# Mutating a nanobody against Ycf3

Our target was the photosystem I assembly protein Ycf3 from Paramecium, possibly just one domain of it.

Target sequence: MKNSVIANALNTINQFEFELEYYDSANQINPEIADYYYVKADNLENMNRFEEALEYYDSAIQKNPEKADYFIGKGICKTKILSQYFIPIKKF

Starting nanobody, numbered sequentially along the chain: QVQLVESGGGLVQAEGSLRLSCLVSGDVFSSGTLGWYRQAPGKQREFVARIIHFGLKIYADSVRGRFTISKDNSKKTLYLQMGSLQPEDTAVYYCRLYNGVIYWGQGTQVTVSS

Every structure and effect on binding here is a model's prediction, presumably a reasonable guess, and none was measured.

## Ser31Asp and Ile102Val

We begin with Ser31Asp in CDR1 and Ile102Val in CDR3, which lowered computed binding. Ser31 had no lasting contact, but Ile102 lay against target Thr12, Gln15 and Phe16, its backbone hydrogen-bonded to Thr12. Valine, one carbon shorter, may have covered that patch less well, although the mutant could not be placed reliably. The starting nanobody remained the parent, the design on which new mutations were made.

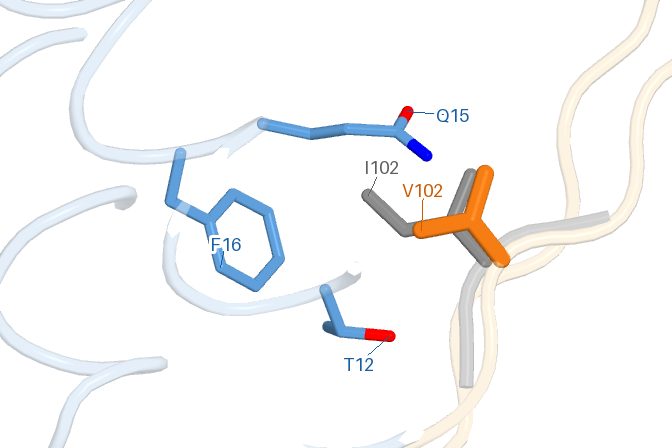
Ile102Val overlaid on the parent's pose, with the old side chain gray, the new one orange, and target Thr12, Gln15 and Phe16 blue. In every panel, a dashed line is a polar contact in that particular model; some don't hold up in repeat predictions, and the text doesn't count them.

## Lys57Glu and Tyr98Phe

Computed binding went down with Lys57Glu in CDR2 and Tyr98Phe in CDR3. Tyr98 had rested on target Thr12, Phe16 and Asn46 and hydrogen-bonded to the Asn46 backbone. Phenylalanine keeps the ring but lacks the hydroxyl. Meanwhile, glutamate put negative charge where Lys57 had grazed target Asp69. With the pose uncertain, either could have been responsible.

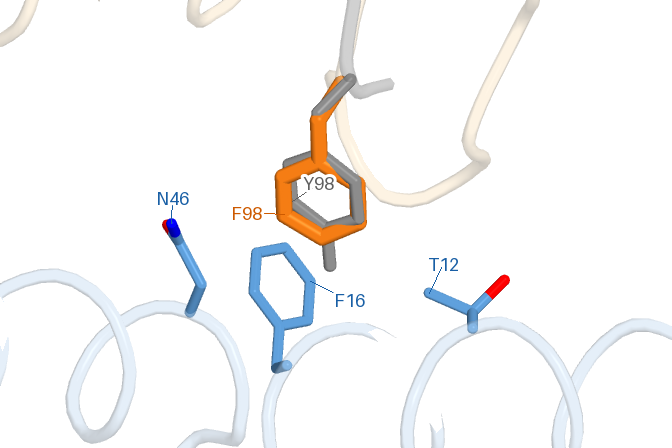
Tyr98Phe beside target Thr12, Phe16 and Asn46.

## His53Asn and Val101Leu

Pairing His53Asn in CDR2 with Val101Leu in CDR3 sent computed binding sharply down. His53 had hydrogen-bonded to target Glu45 and leaned on Ile76, while Val101 touched target Asn8. The smaller asparagine perhaps could not serve both of histidine's partners, but there was no dependable pose to check.

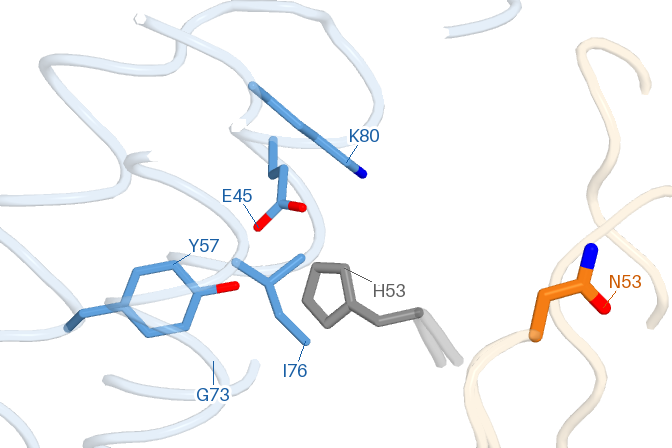
His53Asn overlaid on the parent's pose near target Glu45, Tyr57 and Ile76.

## Leu56Ser and Val101Ile

With Leu56Ser in CDR2 and Val101Ile in CDR3, computed binding went up. Leu56 had sat against target Asp69 and Ile72. Serine stayed beside Asp69 and hydrogen-bonded to both it and target Tyr38, plausibly a better match for a carboxylate than leucine's hydrocarbon. Ile101 kept the contact with target Asn8. Nearby, binder His53 gained a hydrogen bond to target Tyr57, and binder Phe54 met target Ile76. This design became the parent.

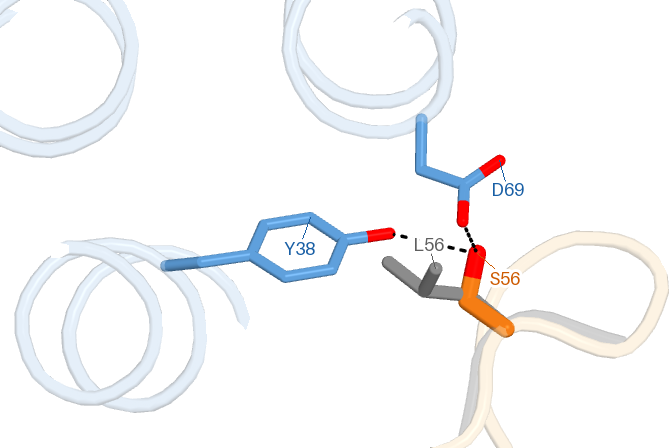
Leu56Ser with target Tyr38 and Asp69, the old binder overlaid on the new pose.

## Ile52Gln and Tyr59Phe

Two CDR2 mutations, Ile52Gln and Tyr59Phe, brought a large drop in computed binding. Ile52 had nestled against target Tyr38 and Asp42, whereas Tyr59 only brushed target Tyr36. We might suspect that flexible, polar glutamine fitted less snugly than isoleucine, though the model offered no reliable placement.

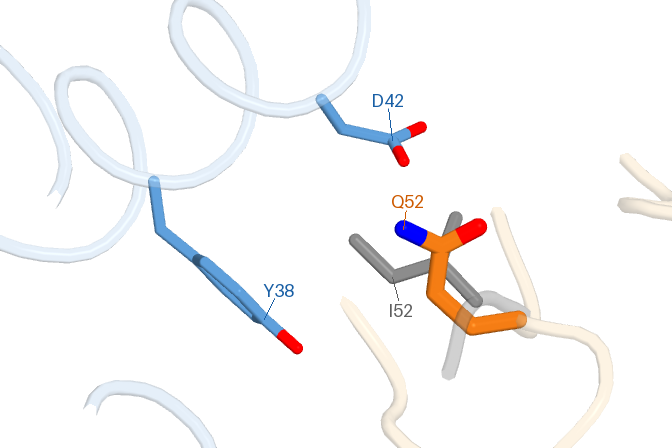
Ile52Gln overlaid on the parent's pose beside target Tyr38 and Asp42.

## Ser56Ile and Gly100Ser

Computed binding fell steeply after Ser56Ile in CDR2 and Gly100Ser in CDR3. Isoleucine has no hydroxyl to maintain the hydrogen bonds to target Tyr38 and Asp69. Gly100 had just skimmed target Thr12, and adding a side chain may have constrained its loop. The pose was too uncertain to test either idea.

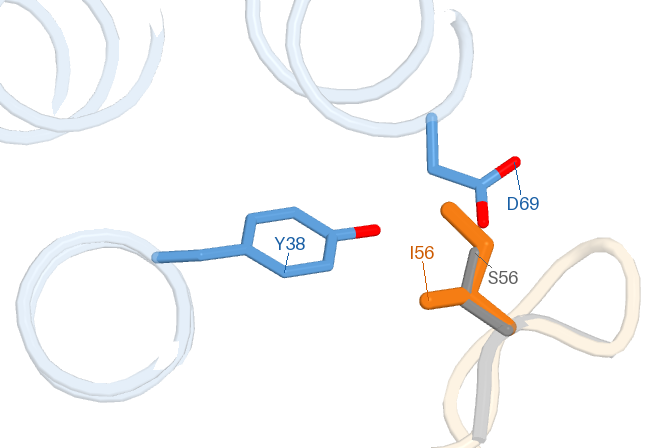
Ser56Ile overlaid on the parent's pose beside target Tyr38 and Asp69.

## Arg96Met and Ile102Phe

Arg96Met and Ile102Phe, both in CDR3, took computed binding far below the parent's. Arg96 had formed a salt bridge with target Glu19, which neutral methionine cannot do. Phenylalanine may also have been too bulky for the spot Ile102 occupied on target Thr12, Gln15 and Phe16. No convincing complex emerged.

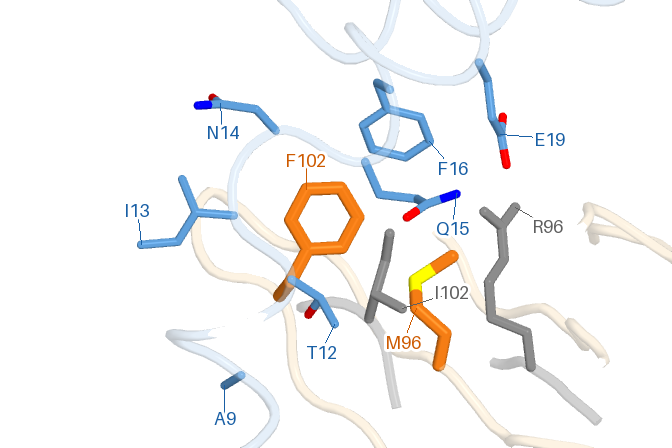
Arg96Met and Ile102Phe with target Thr12, Gln15, Phe16 and Glu19.

## Thr33Lys and Ile58Val

Next came Thr33Lys in CDR1 and Ile58Val in CDR2, and computed binding rose. Thr33 had made no persistent contact, but lysine reached the target, forming a salt bridge with Asp42 and a hydrogen bond to Asn46. Val58 touched the same target residues as isoleucine had: Asp35, Tyr38 and Val39. Binder His53 lost its packing against target Tyr38. The new charge pair was the likelier source of the gain, and both mutations passed into the new parent.

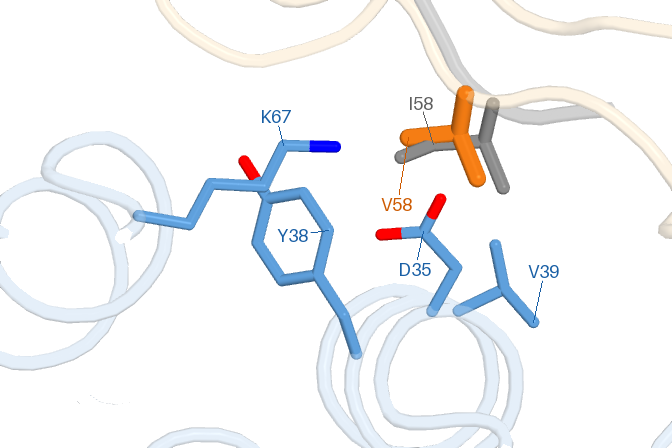
Ile58Val against target Asp35, Tyr38 and Val39.

## Tyr98Glu and Ile101Val

In CDR3, Tyr98Glu with Ile101Val drove computed binding a long way down. Glu98 still touched target Phe16 and hydrogen-bonded to Asn46, but it lost Thr12 and brought negative charge near target Asp42, probably causing repulsion. Val101 only grazed target Asn8 and Thr12. Binder Arg50 also lost its salt bridge to target Glu19, which gained a hydrogen bond from binder Tyr37.

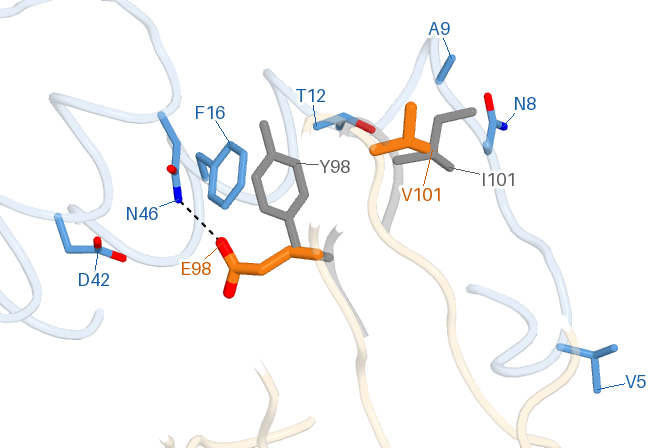
Tyr98Glu and Ile101Val with target Asn8, Thr12, Phe16, Asp42 and Asn46.

## Ile52Val and Arg96Leu

A large fall in computed binding followed Ile52Val in CDR2 and Arg96Leu in CDR3. Valine offered less surface to target Tyr38 and Asp42, and leucine, like methionine earlier, could not pair with target Glu19. Again the pose was unresolved, so that salt bridge's importance remained an inference.

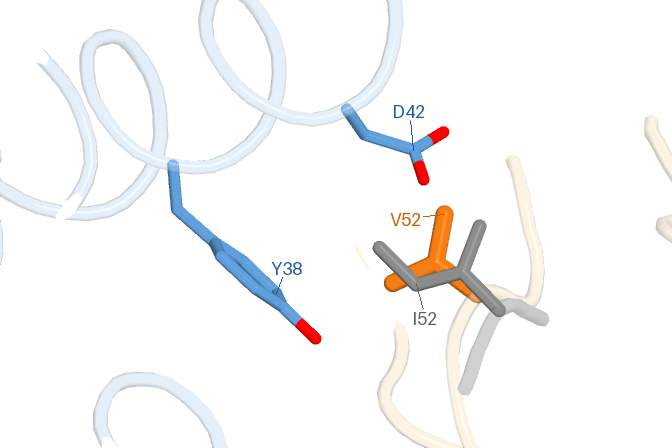
Ile52Val beside target Tyr38 and Asp42.

## Arg50Asn and Phe54Trp

Computed binding declined with Arg50Asn and Phe54Trp in CDR2. Consider what Arg50 had been doing: it formed salt bridges with target Glu19 and Asp42, hydrogen-bonded to Tyr23 and Asn43, and lay against Val39. Short, neutral asparagine held none of these. Trp54 kept phenylalanine's contact with target Ile72 but lost Ile76.

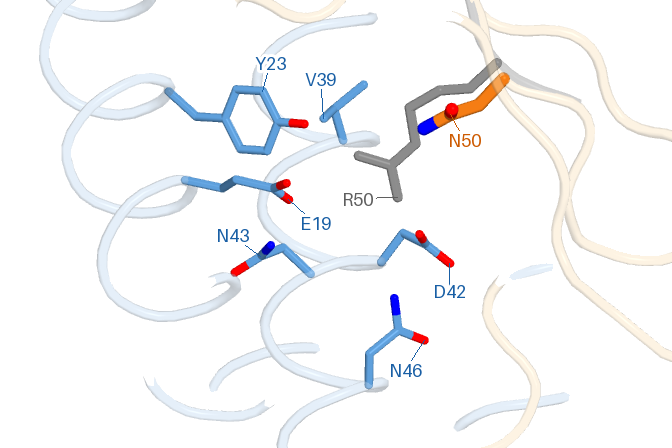
Arg50Asn with target Glu19, Tyr23, Val39, Asp42 and Asn43.

## Phe54Trp and Lys57Leu

When Phe54Trp was paired with Lys57Leu, also in CDR2, computed binding held about level. This time tryptophan covered both target Ile72 and Ile76, as phenylalanine had. Leu57 made a backbone hydrogen bond to target Lys67, which Lys57 had only brushed. Tryptophan thus seemed tolerable, pointing to Arg50Asn as the main cause of the previous loss. The parent stayed unchanged.

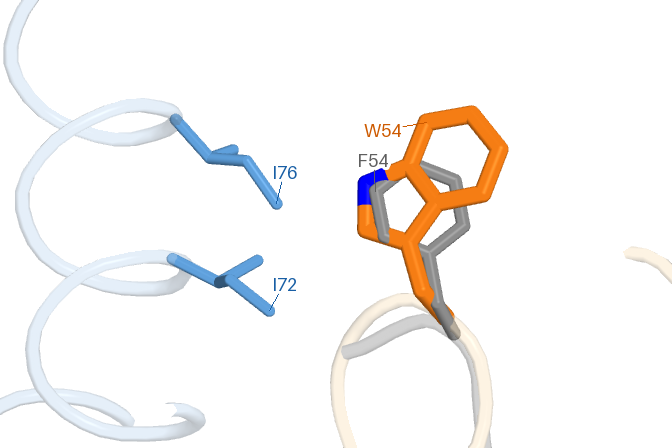
Phe54Trp against target Ile72 and Ile76.

## Arg50Tyr and Ser56Tyr

Putting two tyrosines into CDR2, Arg50Tyr and Ser56Tyr, cut computed binding heavily. Tyr50 merely skimmed target Asp42 and Asn46. Tyr56 traded serine's hydrogen bonds for others to target Asp35 and Lys67, while lying against Tyr38 and Asp69. In the framework, binder Glu46 and Phe47 lost target Tyr22 and Tyr36, respectively. The new contacts apparently could not replace the arginine's network.

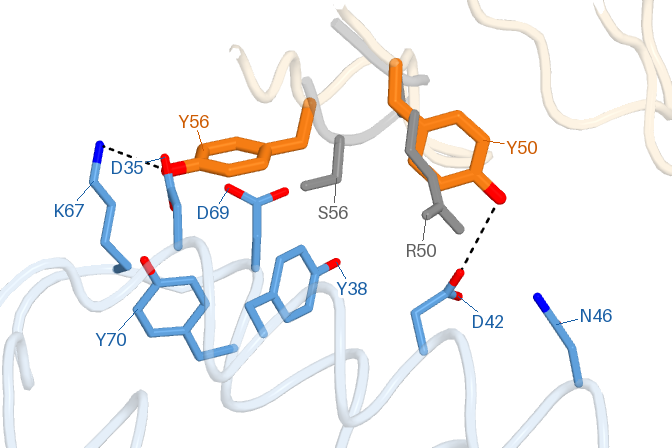
Arg50Tyr and Ser56Tyr with target Asp35, Tyr38, Asp42, Asn46, Lys67 and Asp69.

## Lys33Tyr and Lys57Asp

Computed binding went far down with Lys33Tyr in CDR1 and Lys57Asp in CDR2. Tyrosine could not keep the salt bridge to target Asp42. Aspartate, though potentially suited to target Lys67, added negative charge near a largely acidic surface. Without a trustworthy pose, we could not separate their effects.

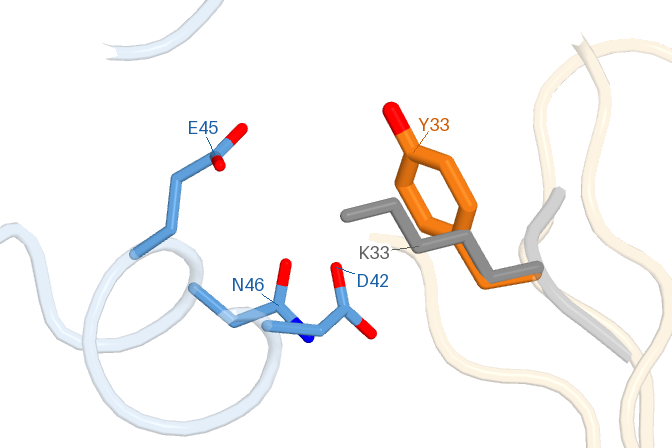
Lys33Tyr overlaid on the parent's pose near target Asp42, Glu45 and Asn46.

## Arg50Lys and Val58Tyr

The CDR2 pair Arg50Lys and Val58Tyr also lowered computed binding greatly. Lys50 kept target Asp42 and Tyr23 but lost Glu19, Asn43 and Val39. Charge alone seemed insufficient, perhaps because arginine's broad guanidinium group can engage more partners at once. Tyr58 touched target Asp35 and Tyr38 but not Val39, and the framework contacts with target Tyr22 disappeared again.

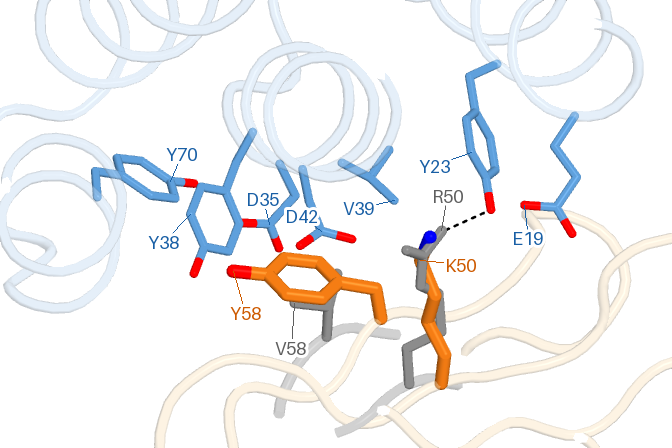
Arg50Lys and Val58Tyr with target Glu19, Tyr23, Asp35, Tyr38, Val39 and Asp42.

## Ser31Asp and Leu34Met

With Ser31Asp and Leu34Met in CDR1, computed binding went up, and both were kept. Neither position held a lasting target contact before or after, and binder His53 lost a hydrogen bond to target Tyr38, so the contacts did not explain the gain. Ser31Asp was evidently tolerable here, which cast more suspicion on Ile102Val in our first design.

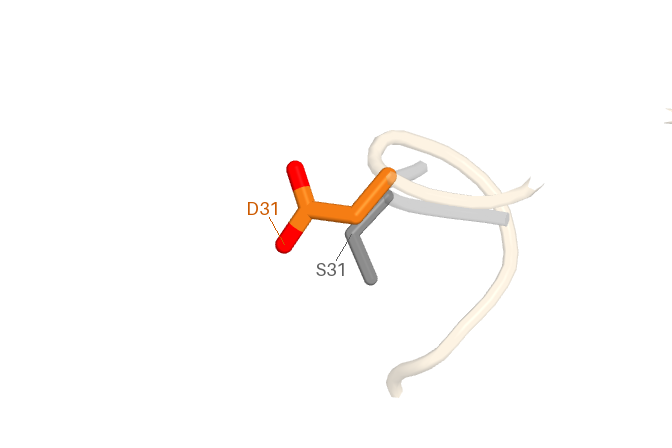
Ser31Asp, with no target residue close enough to be drawn.

## The resulting nanobody

That design was the best overall, carrying Ser31Asp, Thr33Lys, Leu34Met, Leu56Ser, Ile58Val and Val101Ile. Its computed binding was far above the starting nanobody's, although the predicted interface was only moderately confident.

Final sequence: QVQLVESGGGLVQAEGSLRLSCLVSGDVFSDGKMGWYRQAPGKQREFVARIIHFGSKVYADSVRGRFTISKDNSKKTLYLQMGSLQPEDTAVYYCRLYNGIIYWGQGTQVTVSS

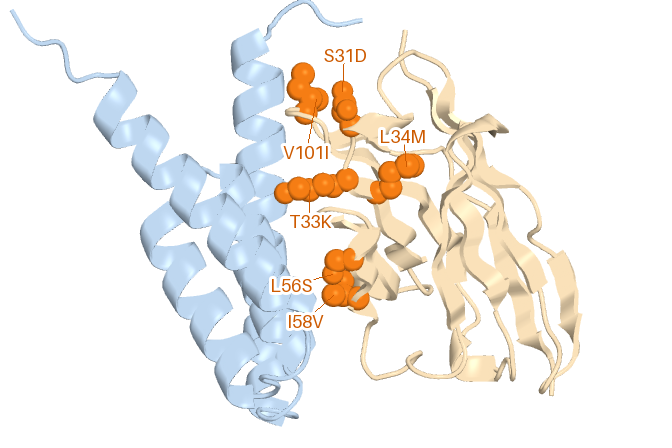
The final complex, with the target pale blue, the binder pale orange and the side chains that differ from the start as orange spheres.

## What Ycf3 asks of a binder

The predictions favored positive charge facing target Glu19 and Asp42: binder Arg50 bridging both, Arg96 at Glu19 and Lys33 at Asp42. In the framework, Arg64 likewise paired with target Asp35.

Around those charges, they favored a close fit. In CDR2, that meant Ile52 and Val58 against target Tyr38, His53 at target Glu45, an aromatic ring at 54 over target Ile72 and Ile76, and small, polar Ser56 between target Tyr38 and Asp69. In CDR3, Tyr98 and Ile102 covered target Thr12 and Phe16, with Ile101 at target Asn8. Framework Phe47 rested on target Tyr23, Tyr36 and Val39.

The predictions argued against replacing Arg50, even with lysine, removing the charge at binder positions 33 or 96, placing acids at 57 or 98, adding bulk at 56 or 58, and resizing Ile52 or Ile102. Because every design carried two mutations, each of these preferences remains an inference.